# Editing a nanobody against a bacterial ABC transporter ATP-binding protein

Target, a bacterial ABC transporter ATP-binding protein: MNAADGFALAGVSFAYGAIPALAGLNLSLKPGRFYGVVGPNGCGKTTFLDLLTGGKKPAQGSVTFMGQPVADYRRRDLARLIALVPQDFAIDFAFTVQEVVLMGRHPHIGRFASPAAEDWRQVEAAMAAIGISHFQDRYVNELSGGEKQRVVVARALAQQTPYLLFDEATSSLDVRYTMQIFNEARRLVRDEGRTVIAVIHNLNLAAAYCDELICMQGGKVAACGPSDTVLEPELIKKVFGVESRVAFDEFSNIRQISFRYWS

Starting nanobody, numbered sequentially like the target: QVQLQESGGGLVQAGGSLRLSCAASGSFFRRLPITWYRQAPGKQREWVATMAAGGNTVYASSVEGRFTLSRDNAKNTVYLQMNSLKPEDTAVYYCNLVDYKGQYWGQGTQVTVSS

Predicted starting complex, target first:
Amino acid sequence: MNAADGFALAGVSFAYGAIPALAGLNLSLKPGRFYGVVGPNGCGKTTFLDLLTGGKKPAQGSVTFMGQPVADYRRRDLARLIALVPQDFAIDFAFTVQEVVLMGRHPHIGRFASPAAEDWRQVEAAMAAIGISHFQDRYVNELSGGEKQRVVVARALAQQTPYLLFDEATSSLDVRYTMQIFNEARRLVRDEGRTVIAVIHNLNLAAAYCDELICMQGGKVAACGPSDTVLEPELIKKVFGVESRVAFDEFSNIRQISFRYWS
Amino acid sequence: QVQLQESGGGLVQAGGSLRLSCAASGSFFRRLPITWYRQAPGKQREWVATMAAGGNTVYASSVEGRFTLSRDNAKNTVYLQMNSLKPEDTAVYYCNLVDYKGQYWGQGTQVTVSS
Repeated sequence: MNAADGFALAGVSFAYGAIPALAGLNLSLKPGRFYGVVGPNGCGKTTFLDLLTGGKKPAQGSVTFMGQPVADYRRRDLARLIALVPQDFAIDFAFTVQEVVLMGRHPHIGRFASPAAEDWRQVEAAMAAIGISHFQDRYVNELSGGEKQRVVVARALAQQTPYLLFDEATSSLDVRYTMQIFNEARRLVRDEGRTVIAVIHNLNLAAAYCDELICMQGGKVAACGPSDTVLEPELIKKVFGVESRVAFDEFSNIRQISFRYWS
Repeated sequence: QVQLQESGGGLVQAGGSLRLSCAASGSFFRRLPITWYRQAPGKQREWVATMAAGGNTVYASSVEGRFTLSRDNAKNTVYLQMNSLKPEDTAVYYCNLVDYKGQYWGQGTQVTVSS
């Protein structure tokens, strides 16, 4: 259970004051895979990611990363290992796009040093990967919500971390930009051995991109495993309360989920 | 199939230096994360250092300033230069490579630091 690599959660609980968010999570997340975290709103998905990054301390149990409690890592060291695209984010309106993306390099820049050529090269690469280079000189206050969201993703990419955590990073994006981000995340997993853990709202997006799913309900793990094992009509009914059918789709070459909308 | 071979361990006096190597058979270290772990007798395996894709390095606080990672992509080899060694650095050192197809571990190399 407590492997030396990746994340391990043993008996993890968390509450916001008197309001429980997580209740006895036990999970092991191996590196080098695309994990999807799915479940109804309010089931603890954001809290789960915050525990992995050390942003929150568990009330009970332990969270370990690479065999060491997350709490024992220095903040700067975690920032070189784990990047988070948060669900809710504030971007300082006094900065241009490229300046915000450069903030992802801060863990790699000495306290009294200026960004080096390598830092700017990584900023440029991150913006290119997400297709935002063409507005790199614009101020953030000139951007739509979807444009801001892509800037925050590029900032996380510029950190160059082996672990990337997305907390609904595409929720305000149309299908084109959603696919652009998830295609890049998939490439990083498959070509660079990175690990992605993404909270995903859309079950068909989870089916398309994720190797493994963690389905949460009521602050607990309702199911976990390979995505095509987890995404079955019985579980979807139990967790989300909706009727569905799952079938292989030859056009997309994945199993897709159809929902019963009116009844 | 990738196989990893650690080498360069041995016995050294406190204050001394060793350079560990992690060599891979097969292709392509240049973008894969490589992590060194160590395990002392009777203890859990602990993280030592990571070289992320693109060469970004991060070190455990117990070794920072003393250990340095480097990579030779032409030789498919990662090096861990260990300076100012202490008796508490005594352990078997393992390298770990993460790829989408799986995780790869070497057999380990023993480092013993005498006082």

All structures and binding effects described here were computed, not measured.

## 1. Positions 31, 32, 35 and 58

For predicted binding, changing arginine 31 to lysine, leucine 32 to valine, threonine 35 to leucine and valine 58 to leucine was strongly detrimental. In the binder's CDR1 loop, Leu32 had rested on target Glu192, while Arg31 and Thr35 only grazed the surface. Val58, in CDR2, had sat against target Asp77, Arg80 and Leu81. The mutant could not be placed reliably, and no single edit could be blamed.

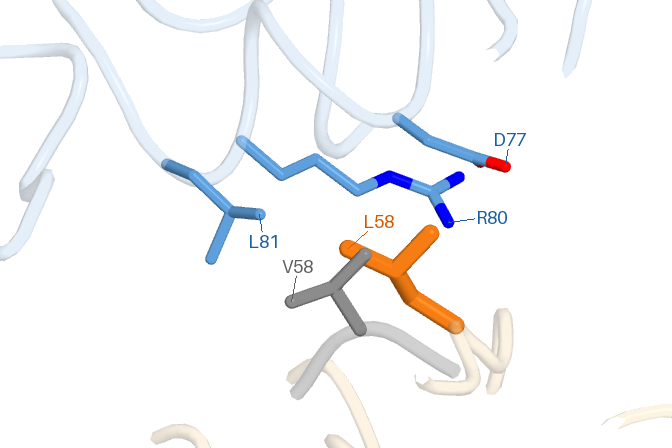
Valine 58 to leucine near target Asp77, Arg80 and Leu81, with the old side chain gray, the new one orange and target residues blue. Throughout, dashed lines are the polar contacts of just the one model drawn; the description keeps to bonds found in a majority of the models.

## 2. Position 32

Against the parent sequence, still the starting nanobody, leucine 32 to tyrosine was predicted to underperform. The ring kept the contact with target Glu192 and also reached Gly193, so the contacts did not explain the decline.

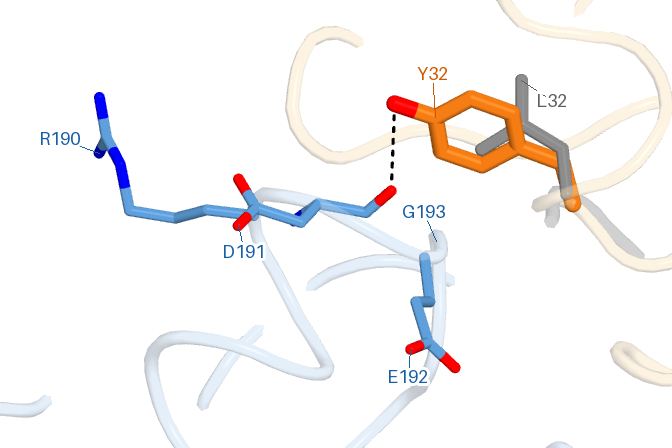
Leucine 32 to tyrosine beside target Glu192 and Gly193.

## 3. Positions 98 and 100

Changing valine 98 to glutamine and tyrosine 100 to valine, both in CDR3, sharply lowered predicted affinity. Val98 had covered target Pro31. Tyr100 had lain against target Val189, Arg190 and Asp211, hydrogen-bonding to the last two. No dependable pose emerged. Valine lacks tyrosine's reach and hydroxyl, a plausible cause, though the glutamine may also have contributed.

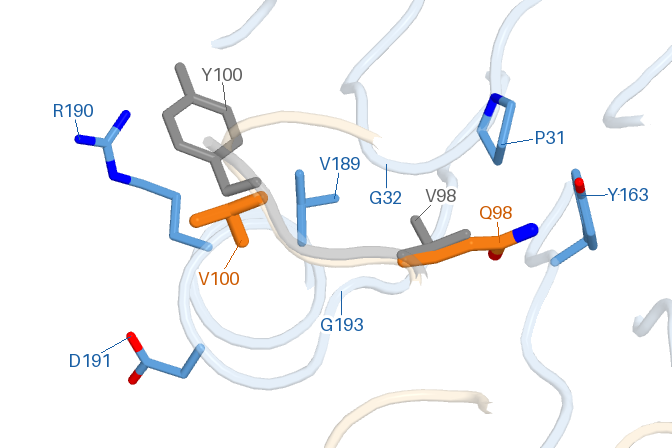
Tyrosine 100 to valine and valine 98 to glutamine, laid onto the parent's pose near target Pro31, Val189 and Arg190.

## 4. Positions 35 and 59

As far as modelled binding went, threonine 35 to leucine with tyrosine 59 to alanine was very harmful. Thr35 had only brushed target Met66, and Tyr59, in CDR2, target Arg74 and Asp77. Such faint contacts did not explain why the mutant's placement became uncertain.

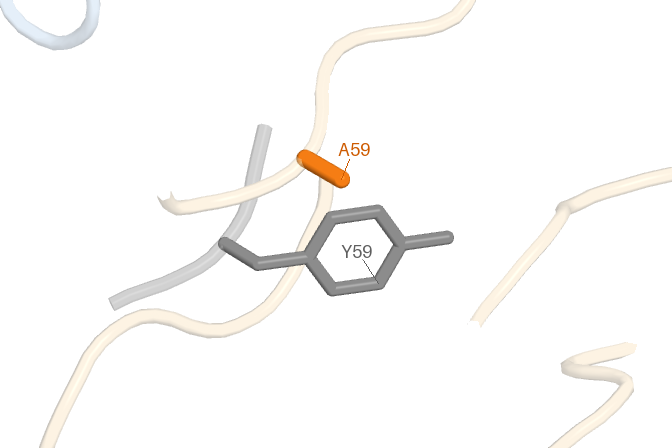
Tyrosine 59 to alanine, with no target residue close enough to draw.

## 5. Positions 32, 52, 56 and 59

The mutant combining leucine 32 to phenylalanine, alanine 52 to serine, asparagine 56 to glycine and tyrosine 59 to lysine fell far below the parent sequence in the predictions. Leu32 had met target Glu192, and in CDR2 Asn56 had met target His108, while Ala52 and Tyr59 made only glancing contacts. Without a trustworthy pose, the effects could not be separated.

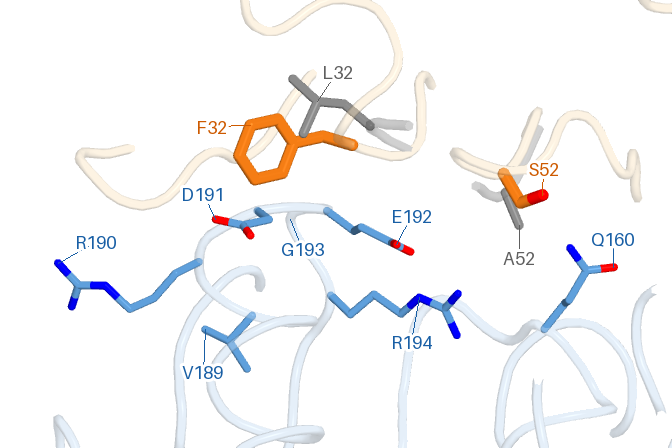
Leucine 32 to phenylalanine and alanine 52 to serine, laid onto the parent's pose near target Gln160 and Glu192.

## 6. Position 33

Changing proline 33 to isoleucine, in CDR1, raised predicted affinity, and this mutant became the parent sequence. The side chain stayed on target Pro162 and traded Gly193 for Arg194. A branched hydrocarbon probably fitted better against the proline ring and arginine's nonpolar stem. The gain came despite binder Tyr100 losing its hydrogen bond to target Arg190.

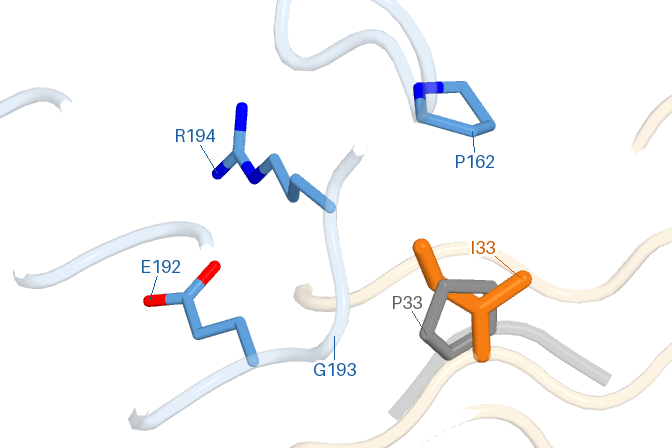
Proline 33 to isoleucine among target Pro162, Gly193 and Arg194.

## 7. Positions 29 and 54

For computed binding, phenylalanine 29 to valine with glycine 54 to asparagine was highly unfavorable. Position 29, in CDR1, had no lasting target contact either way, and position 54, in CDR2, only skimmed target Gln160. Elsewhere the binder gained contacts with target Gly193 and Asp77 but lost packing on Glu192, Leu81 and Pro162. The effect may have been indirect, through loop shape.

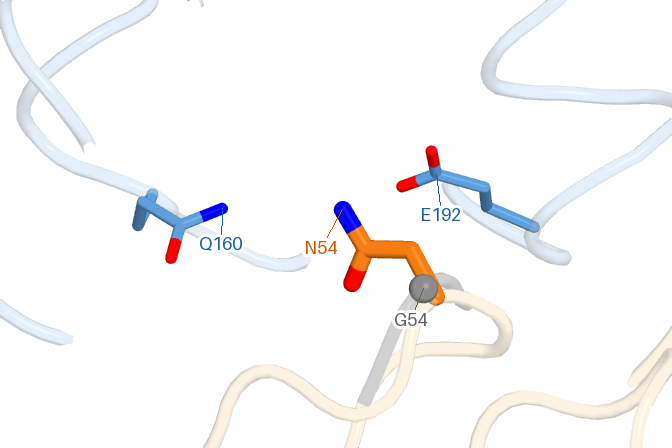
Glycine 54 to asparagine near target Gln160 and Glu192, with the old binder laid onto the new pose.

## 8. Position 100

Compared with the parent sequence, tyrosine 100 to asparagine was predicted to bind less well. Tyr100 had pressed against target Val189 and Arg190 and made a backbone hydrogen bond to Arg33. Asn100 kept only the Arg190 contact, suggesting that a small polar group could not replace the ring's broad surface.

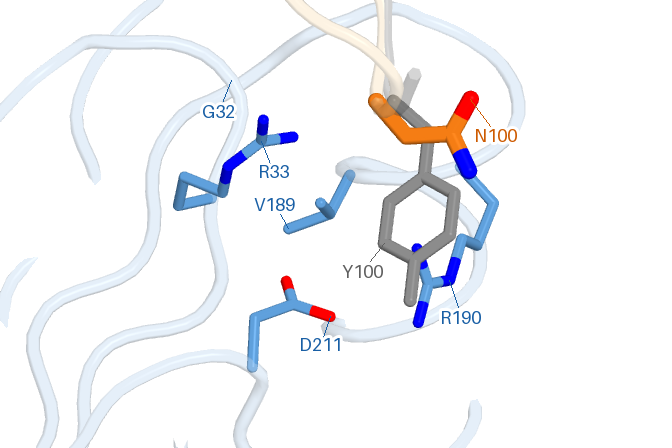
Tyrosine 100 to asparagine near target Arg33, Val189 and Arg190.

## 9. Position 32

Changing leucine 32 to isoleucine greatly reduced expected affinity. Contact with target Glu192 faded, binder Ala52 left target Pro162, and binder Gln103 lost its hydrogen bond to target Asp5. Gains elsewhere, including the restored bond from binder Tyr100 to target Arg190, did not compensate. Branching next to the backbone may have disturbed CDR1.

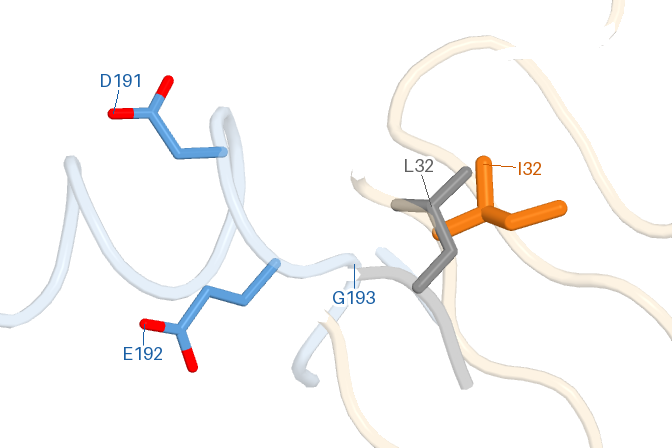
Leucine 32 to isoleucine beside target Asp191, Glu192 and Gly193.

## 10. Position 59

In terms of predicted binding, tyrosine 59 to phenylalanine was about neutral and was not kept. Both rings only brushed target Arg74 and Asp77, so the hydroxyl seemed dispensable.

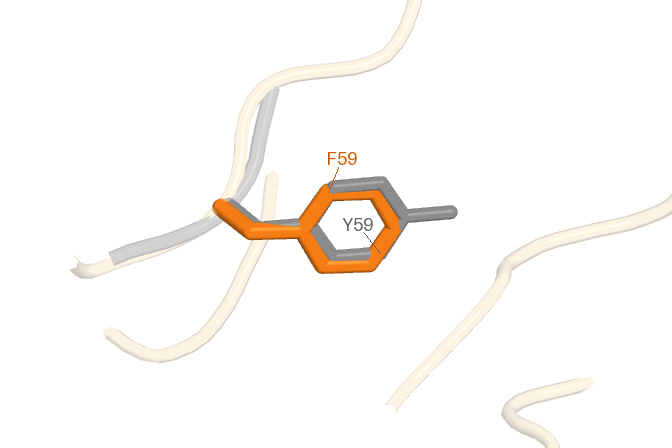
Tyrosine 59 to phenylalanine, with no target residue near enough to show.

## 11. Positions 32, 54, 58 and 99

The mutant carrying leucine 32 to tyrosine, glycine 54 to asparagine, valine 58 to alanine and aspartate 99 to lysine outperformed the parent sequence in the predictions and replaced it. The binder shifted on the target. Asn54 hydrogen-bonded to target Gln160, Tyr32 only grazed target Glu192, and Ala58 gave up most of valine's packing on target Asp77, Arg80 and Leu81. Binder Trp47 now met that Asp77. Position 99, in CDR3, stayed marginal.

No edit could take the credit alone. Tyr32 and Asn54 had both appeared in poorer mutants, so their value probably depended on context.

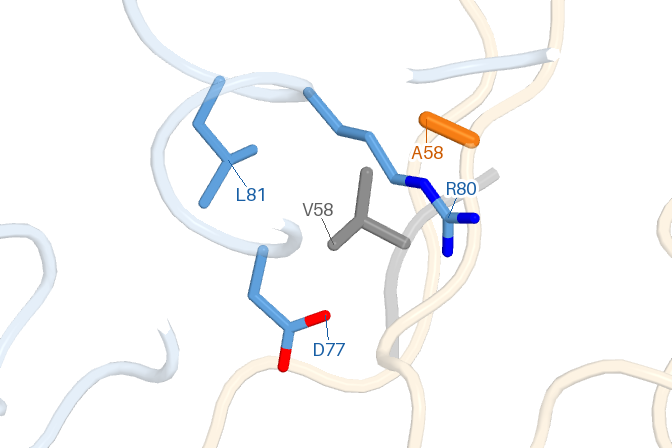
Valine 58 to alanine near target Asp77, Arg80 and Leu81.

## 12. Positions 52 and 56

Changing alanine 52 to leucine and asparagine 56 to threonine increased modelled affinity, and both edits entered the parent sequence. Ala52 had made no stable contact in the shifted pose, whereas Leu52 reached target Gln160, Thr161 and Pro162, apparently filling unused space. Thr56 settled on target Gln160, which Asn56 had only skimmed, and hydrogen-bonded to Gln122.

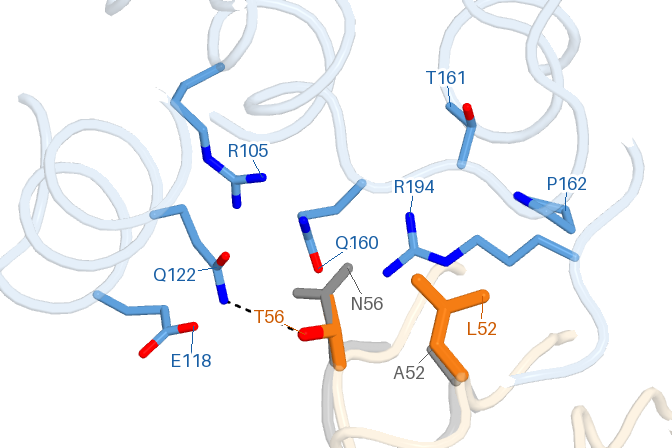
Asparagine 56 to threonine and alanine 52 to leucine near target Gln122, Gln160, Thr161 and Pro162.

## 13. Position 101

As far as predicted binding went, lysine 101 to glycine made little difference and was not adopted. This CDR3 edit removed packing on target Arg33 and Asp211 and a salt bridge to the latter, but preserved the backbone hydrogen bond with target Gly32. The charge pair apparently added little, as is common where water competes.

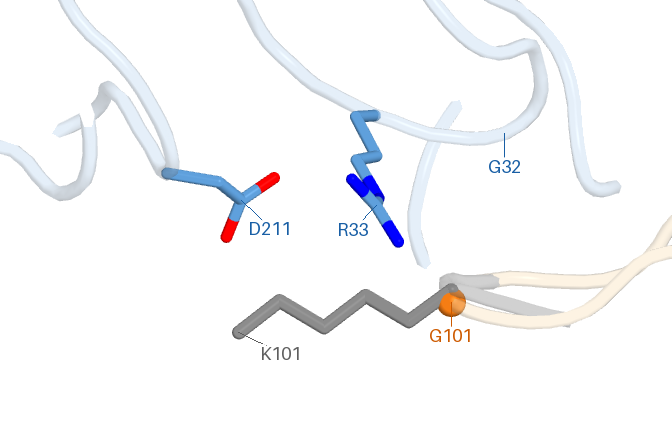
Lysine 101 to glycine near target Gly32, Arg33 and Asp211.

## 14. Positions 32, 56, 98 and 100

Against the parent sequence, the combination of tyrosine 32 to histidine, threonine 56 to histidine, valine 98 to aspartate and tyrosine 100 to asparagine was predicted to do far worse. His32 made no lasting contact, His56 hydrogen-bonded to target Gln160 instead of Gln122, and Asp98 put a charge against nonpolar target Pro31. Asn100 lost tyrosine's packing and its hydrogen bonds to target Arg190 and Asp211, while binder Lys101 lost its hold on target Gly32 and Asp211. Since Asn100 had been harmful alone, it probably contributed.

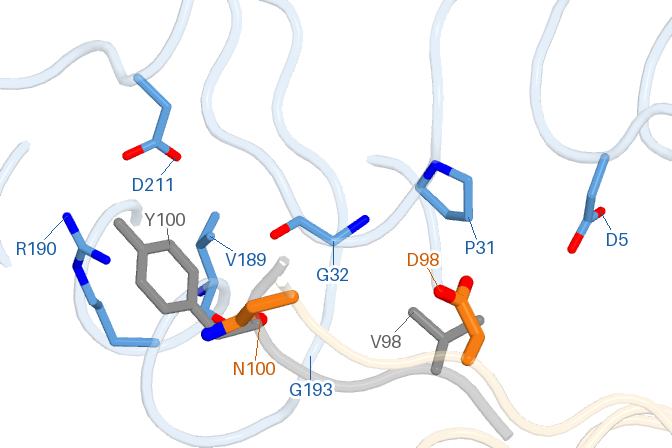
Tyrosine 100 to asparagine and valine 98 to aspartate near target Pro31, Arg190 and Asp211.

## 15. Position 56

Changing threonine 56 to valine left expected affinity about unchanged, and threonine stayed. The similarly shaped valine still lay on target Gln160 but could not hydrogen-bond to Gln122. That bond therefore seemed dispensable, hinting that packing drove the gain in mutant 12.

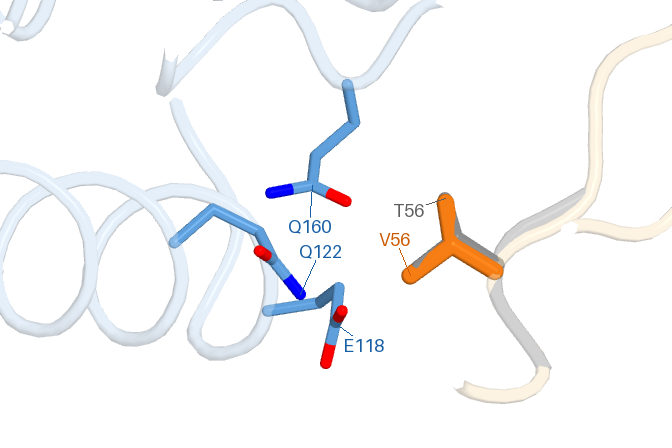
Threonine 56 to valine near target Glu118, Gln122 and Gln160.

## 16. Positions 35 and 98

For computed binding, threonine 35 to methionine with valine 98 to isoleucine was roughly neutral, and neither was kept. Met35 extended onto target Met66 and Pro162, and Ile98 remained on target Pro31, while binder Trp105 left target Asp5. The added hydrophobic surface brought no net benefit.

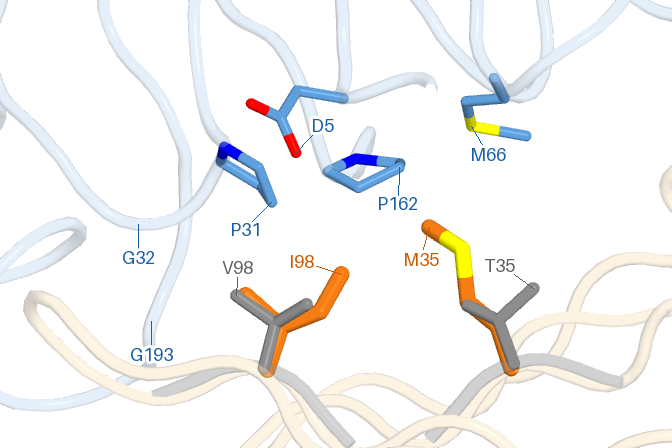
Valine 98 to isoleucine and threonine 35 to methionine near target Pro31, Met66 and Pro162.

## What this target wants from a binder

The best design was mutant 12, predicted to bind far better than the starting nanobody, with a confidently modelled interface.

Its sequence: QVQLQESGGGLVQAGGSLRLSCAASGSFFRRYIITWYRQAPGKQREWVATMLANGTTAYASSVEGRFTLSRDNAKNTVYLQMNSLKPEDTAVYYCNLVKYKGQYWGQGTQVTVSS

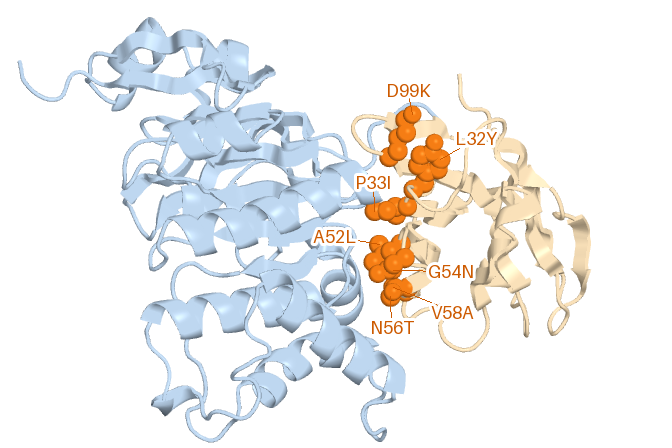
The final complex, with the target pale blue, the binder pale orange and side chains that differ from the start as orange spheres.

The predictions favored aliphatic side chains around target Pro162, supplied by binder Ile33 and Leu52. Beside them, target Gln160 accommodated a hydrogen bond from binder Asn54 and packing from either threonine or valine at 56. In CDR3, they favored tyrosine at 100, spanning target Val189, Arg190 and Asp211, with valine or isoleucine at 98 over target Pro31. The unedited framework supported these loops, with binder Trp47 on target Met66, Asp77 and Leu81, and binder Glu64 paired with target Arg80.

The predictions argued against shrinking Tyr100, and position 32 was sensitive, with tyrosine succeeding only alongside other edits. Leucine at 35, polar residues at 98 and nonaromatic residues at 59 appeared only in much poorer mutants, though never alone. The hydroxyls at 56 and 59 and the charge at 101 could each be removed at little predicted cost.